The target is kanamycin nucleotidyltransferase from an unclassified Calothrix.

Target sequence: MDEDWAITHGAYFDLKLLHGSHDFFIKLQNTLESLPQELFVDAIREIIIGNIYEDIGKLRNSRLTSNMGYLPILACGIAEQGALAIGLAHKKCYSTRALMLKESLEFENRPQGYLELCKIVMDGKLNDFDTIAKTIEMFWVGLVEWALENDFNLEKRCIAPI

Starting minibinder sequence: HRRREVQVKMVKFLQKAPMYLNDHFAGSDEEPSEEEEEEAMKERLEKEYPDDEEMAEEIFEAILELAN

This is the structural model for those sequences.
């Protein structure tokens, strides 16, 4: 516990301050919890229809054009957008981008297939393009079902069918 | 409507605000002031809306209204 211990403890004492003060973080969290539910529903809908649905289209186009090297990039992006939607559904912020996927998995109310998507991304299992594509498509199905279960009303706000 | 659109974008930004602030102040030994945190958020909004400065300003003002 020599030099490494001292460095670790010094960084640990300063870590709370680097998160933008404790009071500001609490204030931000309280602000989110006070906002009307319909704003969160609209934000979730924008992520699902405006971001993830577009990425599903990119997945399918990349497969048709044999641009399979794009699939790992899509997997990472879709997992991240999924984390944002899940967090909004719980009115929670994530502490750092590095921990966002890990923290998103702490929520029990999440789409089926999300865990499997996060596993291939976080474990770096991104060299089997067919598995990536299947995992993303299964997540998309689970995401649409999850939105319906939570009354996010995707179909009334989006005219484009899946 | 425009007000609803700003509020929805504000919610999406606020969810990510801790990540932005932690990245912005990474490696600093000093605790940022509230003014420095607000400036960092404004700078990030300008980066997210580079072609729509009015939207960035409206979102920032909406955040400030909630903080008061």
């Amino acid at each position: 516990m020599d030099e490494d211990w001292a460095i670790t403890h010094g960084a640990y004492f300063d870590l709370k301050l680097l998160h933008g003060s404790h009071d500001f973080f609490i204030k931000l969290q309280n602000t989110l919890e006070s906002l009307p539910q319909e704003l969160f529903v609209d934000a979730i809908r924008e992520i699902i229809i405006g971001n993830i649905y577009e990425d599903i289209g990119k997945l399918r186009n990349s497969r048709l054009t044999s641009n399979m090297g794009y699939l790992p990039i899509l997997a990472c992006g879709i997992a991240e957008q999924g984390a944002l939607a899940i967090g909004l559904a719980h009115k929670k912020c994530y502490s750092t981008r590095a921990l966002m996927l890990k923290e998103s998995l702490e929520f029990e109310n999440r789409p089926q297939g999300y865990l499997e998507l996060c596993k291939i991304v976080m474990d770096g299992k991104l060299n089997d393009f067919d598995t990536i594509a299947k995992t993303i498509e299964m997540f998309w199905v689970g995401l649409v079902e999850w939105a319906l279960e939570n009354d996010f009303n995707l179909e009334k706000r989006c005219i484009a069918p899946i | 409507h425009r007000r609803r659109e700003v509020q929805v974008k504000m919610v999406k930004f606020l969810q990510k605000a801790p990540m932005y602030l932690n990245d912005h102040f990474a490696g600093s030994d000093e605790e940022p002031s509230e003014e420095e945190e607000e400036e960092a958020m404004k700078e990030r909004l300008e980066k997210e809306y580079p072609d729509d400065e009015e939207m960035a300003e409206e979102i920032f003002e909406a955040i400030l209204e909630l903080a008061n």

All structures and binding effects described here are computed rather than measured, and may be mistaken.

## Glutamate 34 to glutamine

Changing binder glutamate 34 to glutamine leaves predicted affinity about the same. The salt bridge from this helix 2 residue to target Lys27 becomes a hydrogen bond, suggesting that a neutral polar partner serves as well as a charged one. The starting design remains the baseline.

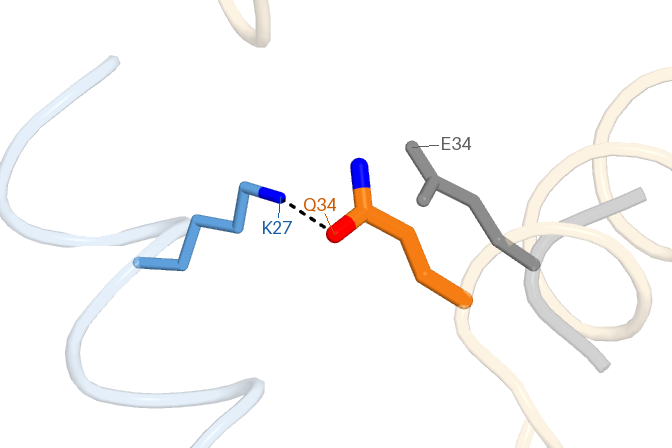
Glutamate 34 (gray) to glutamine (orange), with target Lys27 in blue. Throughout, dashed lines are the polar contacts of just the one model drawn; the text follows the consensus of the predictions, so the two can differ.

## Glutamine 15 to alanine

Editing glutamine 15 to alanine, in helix 1, has little effect on modelled binding. Alanine keeps the contact with target Leu88 but cannot hydrogen bond to the Leu84 backbone. The binder shifts and its Lys9 forms a salt bridge with target Glu46, which may offset the loss. The edit is not kept.

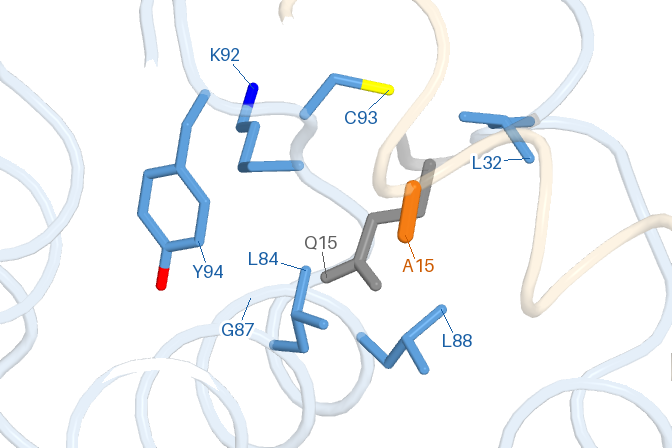
Glutamine 15 to alanine, with target Leu84, Leu88 and their neighbors.

## Leucine 14 to arginine

The edit of leucine 14 to arginine is predicted to impair binding and is discarded. Leucine, in helix 1, rests against target Leu32. Arginine retains that contact and hydrogen bonds to target Thr31 and the Leu28 backbone, but the binder moves and its Gln15 loses target Leu84. The new bonds probably do not repay the cost of placing a charge among leucines.

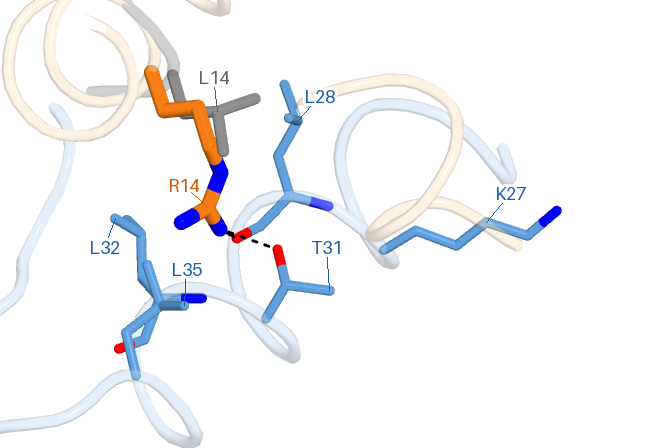
Leucine 14 to arginine, with target Leu28, Thr31 and Leu32.

## Arginine 4 to lysine

With arginine 4 changed to lysine, the modelled interaction is about as strong as before. This helix 1 position keeps its salt bridge to target Asp42 but no longer touches Glu38 or Leu39. The binder settles differently, exchanging contacts around target Phe24 and Leu28, and the baseline stands.

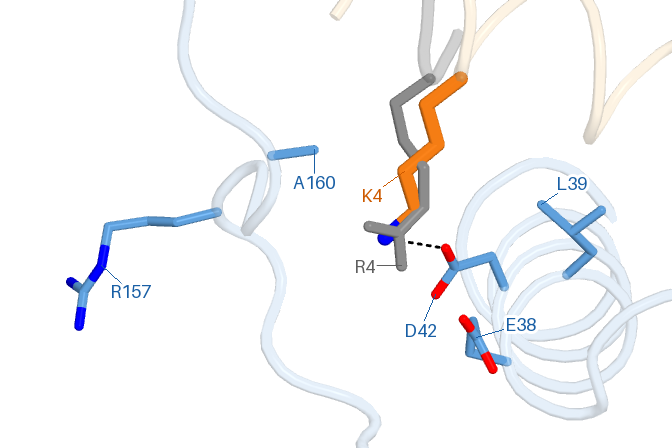
Arginine 4 to lysine, with target Glu38, Leu39 and Asp42.

## Arginine 4 to threonine

Predicted affinity also holds steady on changing arginine 4 to threonine. The short side chain makes no lasting contact with the target, so even the salt bridge to Asp42 appears dispensable. Arginine stays in the baseline.

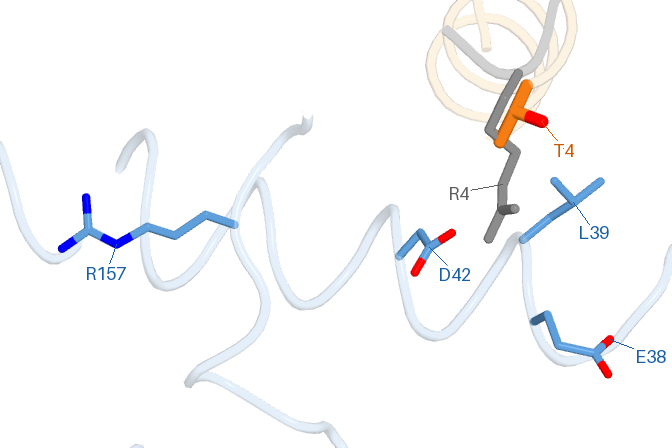
Arginine 4 to threonine, with target Glu38, Leu39 and Asp42.

## Lysine 12 to leucine

Changing lysine 12 to leucine is predicted to improve binding. Lysine, in helix 1, touches target Ala43 and forms a salt bridge with Glu46. Leucine gives up the charge pair and lies against Ala43, Glu46 and Ile47, suggesting that this patch of target helix suits a nonpolar partner. The binder also shifts, bringing its Val11 to target Ala43 and its Leu21 to target Phe25. This mutant becomes the baseline.

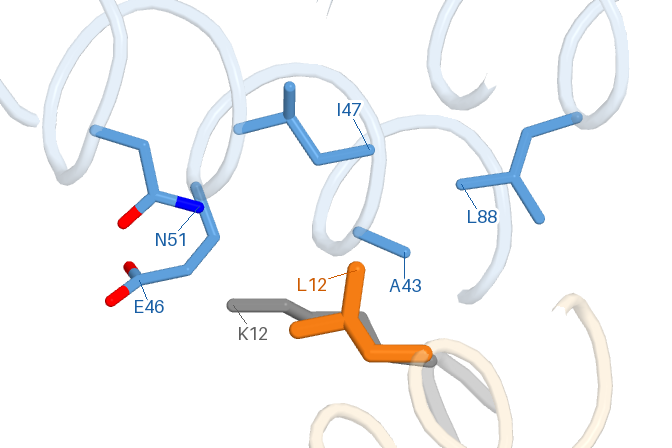
Lysine 12 to leucine, with target Ala43, Glu46 and Ile47.

## Methionine 19 to glutamate

The modelled interaction gets weaker when methionine 19 is changed to glutamate. Methionine extends from helix 1 across target Thr96, Arg97 and Met100, whereas glutamate touches only Arg97 and forms no salt bridge with it. Lost nonpolar contact is a likely cause, and methionine is retained.

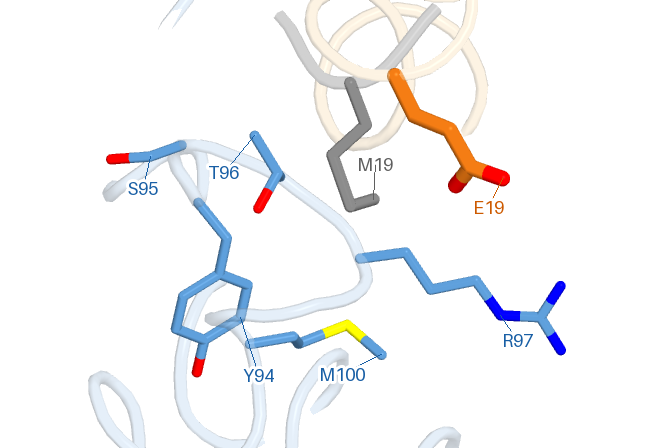
Methionine 19 to glutamate, with target Thr96, Arg97 and Met100.

## Edits at positions 25, 31, 37 and 67

This mutant combines phenylalanine 25 to leucine, glutamate 31 to aspartate, glutamate 37 to serine and alanine 67 to aspartate. Predicted affinity falls sharply, and none of the edits is kept.

In the shifted complex, binder Ser37 in helix 2 lacks glutamate's contacts with target His22 and Phe24. Position 67 in helix 3 leaves target Phe24 and Leu28 for His19. Binder loop residue 31 loses target Ser21 and only grazes target Lys16, as does the previously unengaged position 25. Withdrawal from the nonpolar surface around target Phe24 may explain the decline, but no single edit can be blamed.

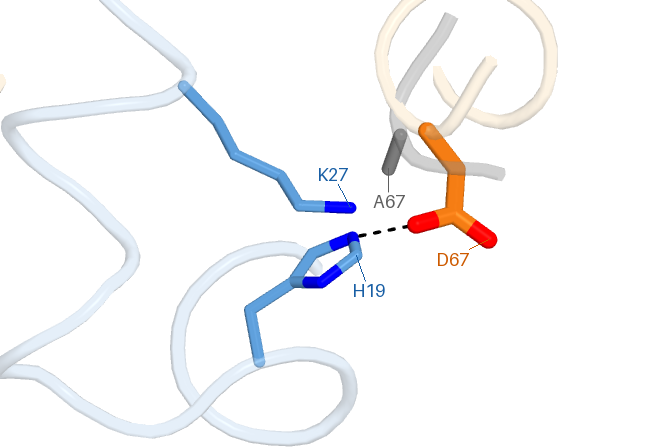
Alanine 67 to aspartate, with the old binder overlaid on the new pose and target His19 and Lys27 shown.

## Glutamine 7 to glutamate

Editing glutamine 7 to glutamate makes no appreciable difference to predicted binding. The two side chains are similar in shape, and both reach from helix 1 to target Leu39. The charge seems tolerated, but the baseline is unchanged.

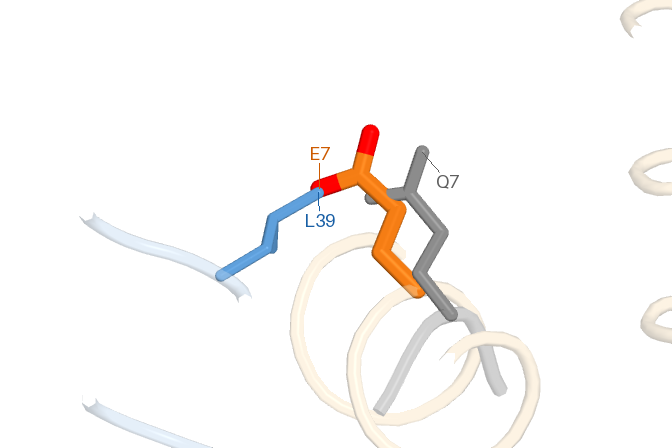
Glutamine 7 to glutamate, with target Leu39.

## Glutamine 7 to isoleucine

Predicted affinity falls when glutamine 7 is changed to isoleucine, so glutamine stays. The contact with target Leu39 persists, while elsewhere binder Leu21 loses target Phe25 and binder Leu66 gains target Leu32. The local contacts do not explain the result.

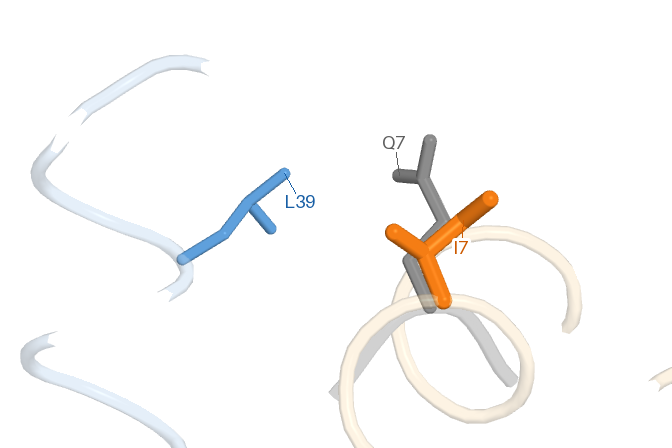
Glutamine 7 to isoleucine, with target Leu39.

## Glutamate 30 to threonine

The edit of glutamate 30 to threonine leaves the modelled interaction essentially unchanged and is not adopted. Neither side chain at this loop position engages the target consistently, which fits the lack of effect.

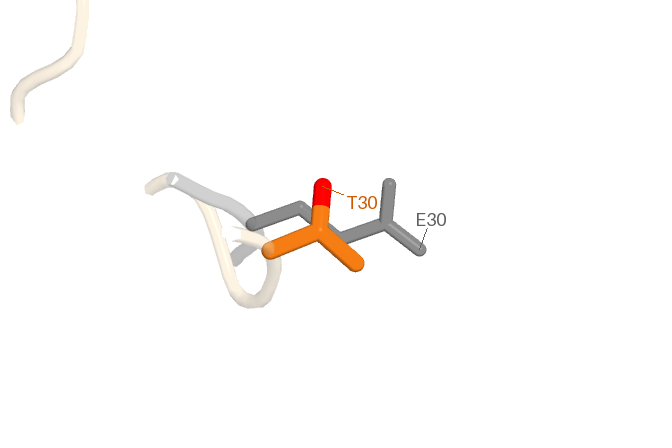
Glutamate 30 to threonine, with no target residue near enough to draw.

## Glutamine 15 to asparagine

With glutamine 15 changed to asparagine, the mutant is expected to bind about as well as the baseline, which stands. The shorter amide still touches target Leu88 but loses the hydrogen bond that glutamine now makes to the target Lys92 backbone. As with alanine, a hydrogen bond from this position appears unnecessary.

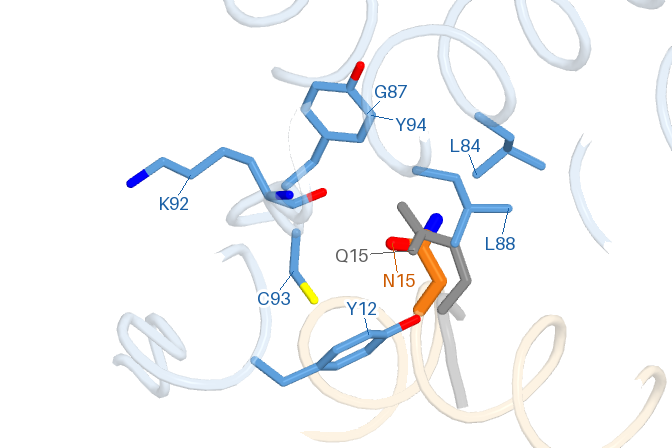
Glutamine 15 to asparagine, with target Leu84, Leu88 and Lys92.

## Glutamate 37 to methionine

The modelled interaction gets stronger on changing glutamate 37 to methionine. Glutamate hydrogen bonds to target His22 and touches Phe24, and methionine keeps only the Phe24 contact. A flexible nonpolar side chain plausibly suits that aromatic ring better than a carboxylate does. The binder also repositions, regaining contacts from its Met10 to target Leu35 and from its Pro18 to target Leu28. The edit joins Leu12 in the baseline.

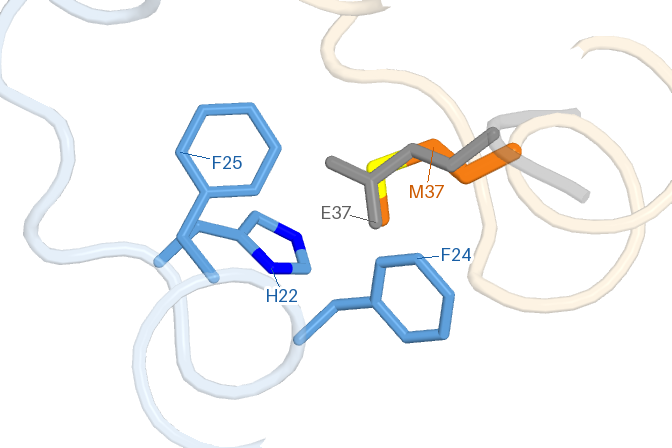
Glutamate 37 to methionine, with target His22, Phe24 and Phe25.

## Edits at positions 15, 16, 22 and 67

This mutant combines glutamine 15 to glycine, lysine 16 to glutamine, asparagine 22 to arginine and alanine 67 to leucine. Predicted affinity rises, and all four edits enter the baseline.

Binder Leu67 reaches target Phe24 and Leu28 as well as Lys27, alanine's only partner in the preceding baseline. Binder Arg22 preserves asparagine's contact with target Phe25 and its hydrogen bond to the Ser95 backbone, and also lies against Ser95. Binder Gln16 stays on target Leu84, while Gly15 gives up its hydrogen bond to that residue and only brushes the target. Broader contact at positions 67 and 22 could account for the gain, although the edits are not tested separately.

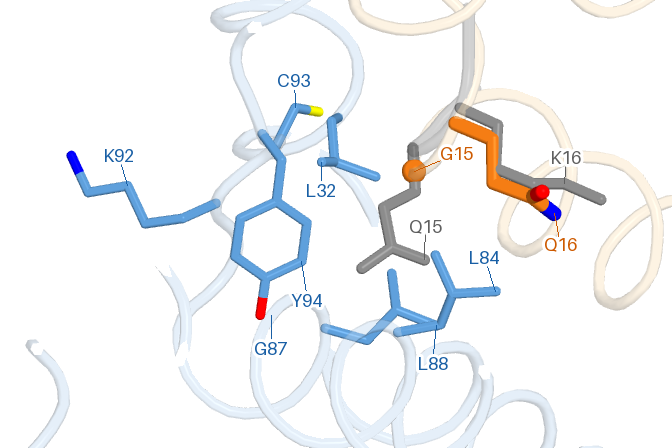
Glutamine 15 to glycine and lysine 16 to glutamine, with target Leu32, Leu84, Leu88 and Cys93.

## Leucine 21 to histidine

Changing leucine 21 to histidine is predicted to impair binding severely, and the edit is dropped. Leucine, in helix 1, meets both target Phe24 and Phe25, but histidine meets only Phe25. Nearby, binder Pro18, Arg22 and Asp23 lose target Leu28, Phe25 and Thr96, respectively. The more polar ring probably fits this aromatic patch poorly and disturbs its neighbors.

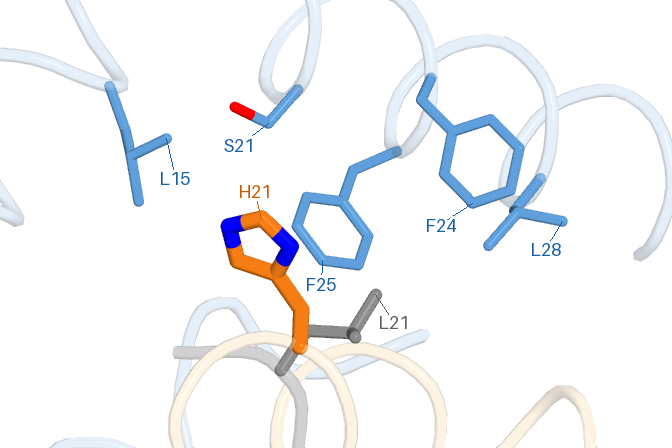
Leucine 21 to histidine, with target Phe24, Phe25 and Leu28.

## Asparagine 68 to glycine

Predicted affinity barely moves when asparagine 68 is changed to glycine. Neither residue holds a stable contact with the target from the binder's C terminus, and asparagine remains.

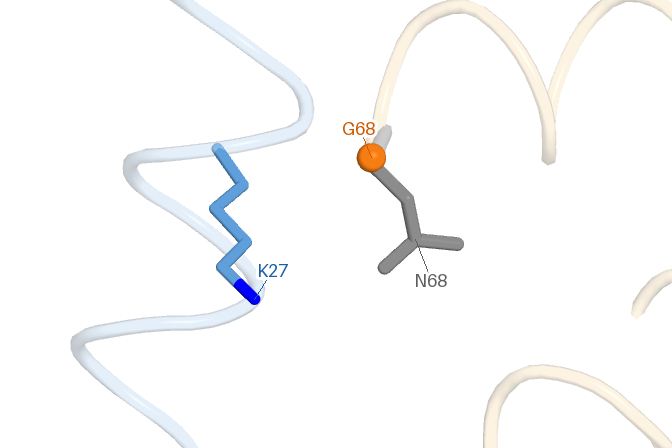
Asparagine 68 to glycine, with target Lys27.

## Final design and target preferences

The best design carries lysine 12 to leucine, glutamine 15 to glycine, lysine 16 to glutamine, asparagine 22 to arginine, glutamate 37 to methionine and alanine 67 to leucine. Its predicted binding is far stronger than that of the starting design, and its interface is modelled with confidence.

Final sequence: HRRREVQVKMVLFLGQAPMYLRDHFAGSDEEPSEEEMEEAMKERLEKEYPDDEEMAEEIFEAILELLN

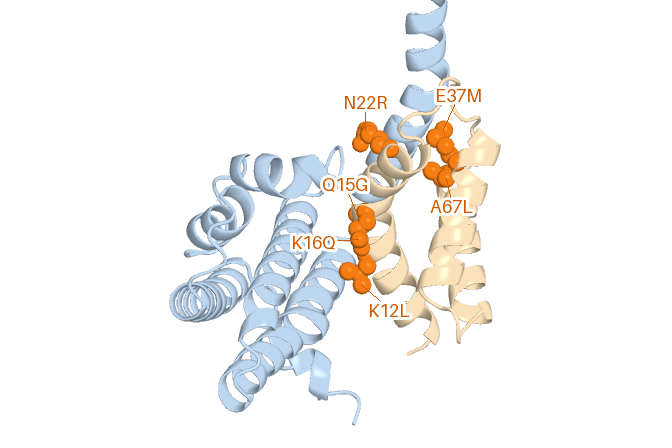
The final complex, with the target pale blue, the binder pale orange and side chains that differ from the start as orange spheres.

The predictions favor nonpolar binder side chains at three target patches: leucine at position 12 against Ala43 and Ile47, methionine at 19 against Tyr94, Thr96, Arg97 and Met100, and leucine at 21 with methionine at 37 against Phe24 and Phe25. Binder Leu67 extends the cover over target Phe24 and Leu28, and binder Arg22 hydrogen bonds to the target Ser95 backbone, though both are favored only as part of a group of edits.

The salt bridges from binder positions 4 and 34 and the hydrogen bond from 15 appear optional, and positions 30 and 68 tolerate the edits tried. The predictions argue against arginine at 14, glutamate at 19 and especially histidine at 21, each of which puts a charged or polar group in place of a nonpolar contact. They also disfavor the combination containing Ser37 and Asp67. Added hydrophobicity does not help everywhere, however: at position 7, they favor glutamine or glutamate over isoleucine.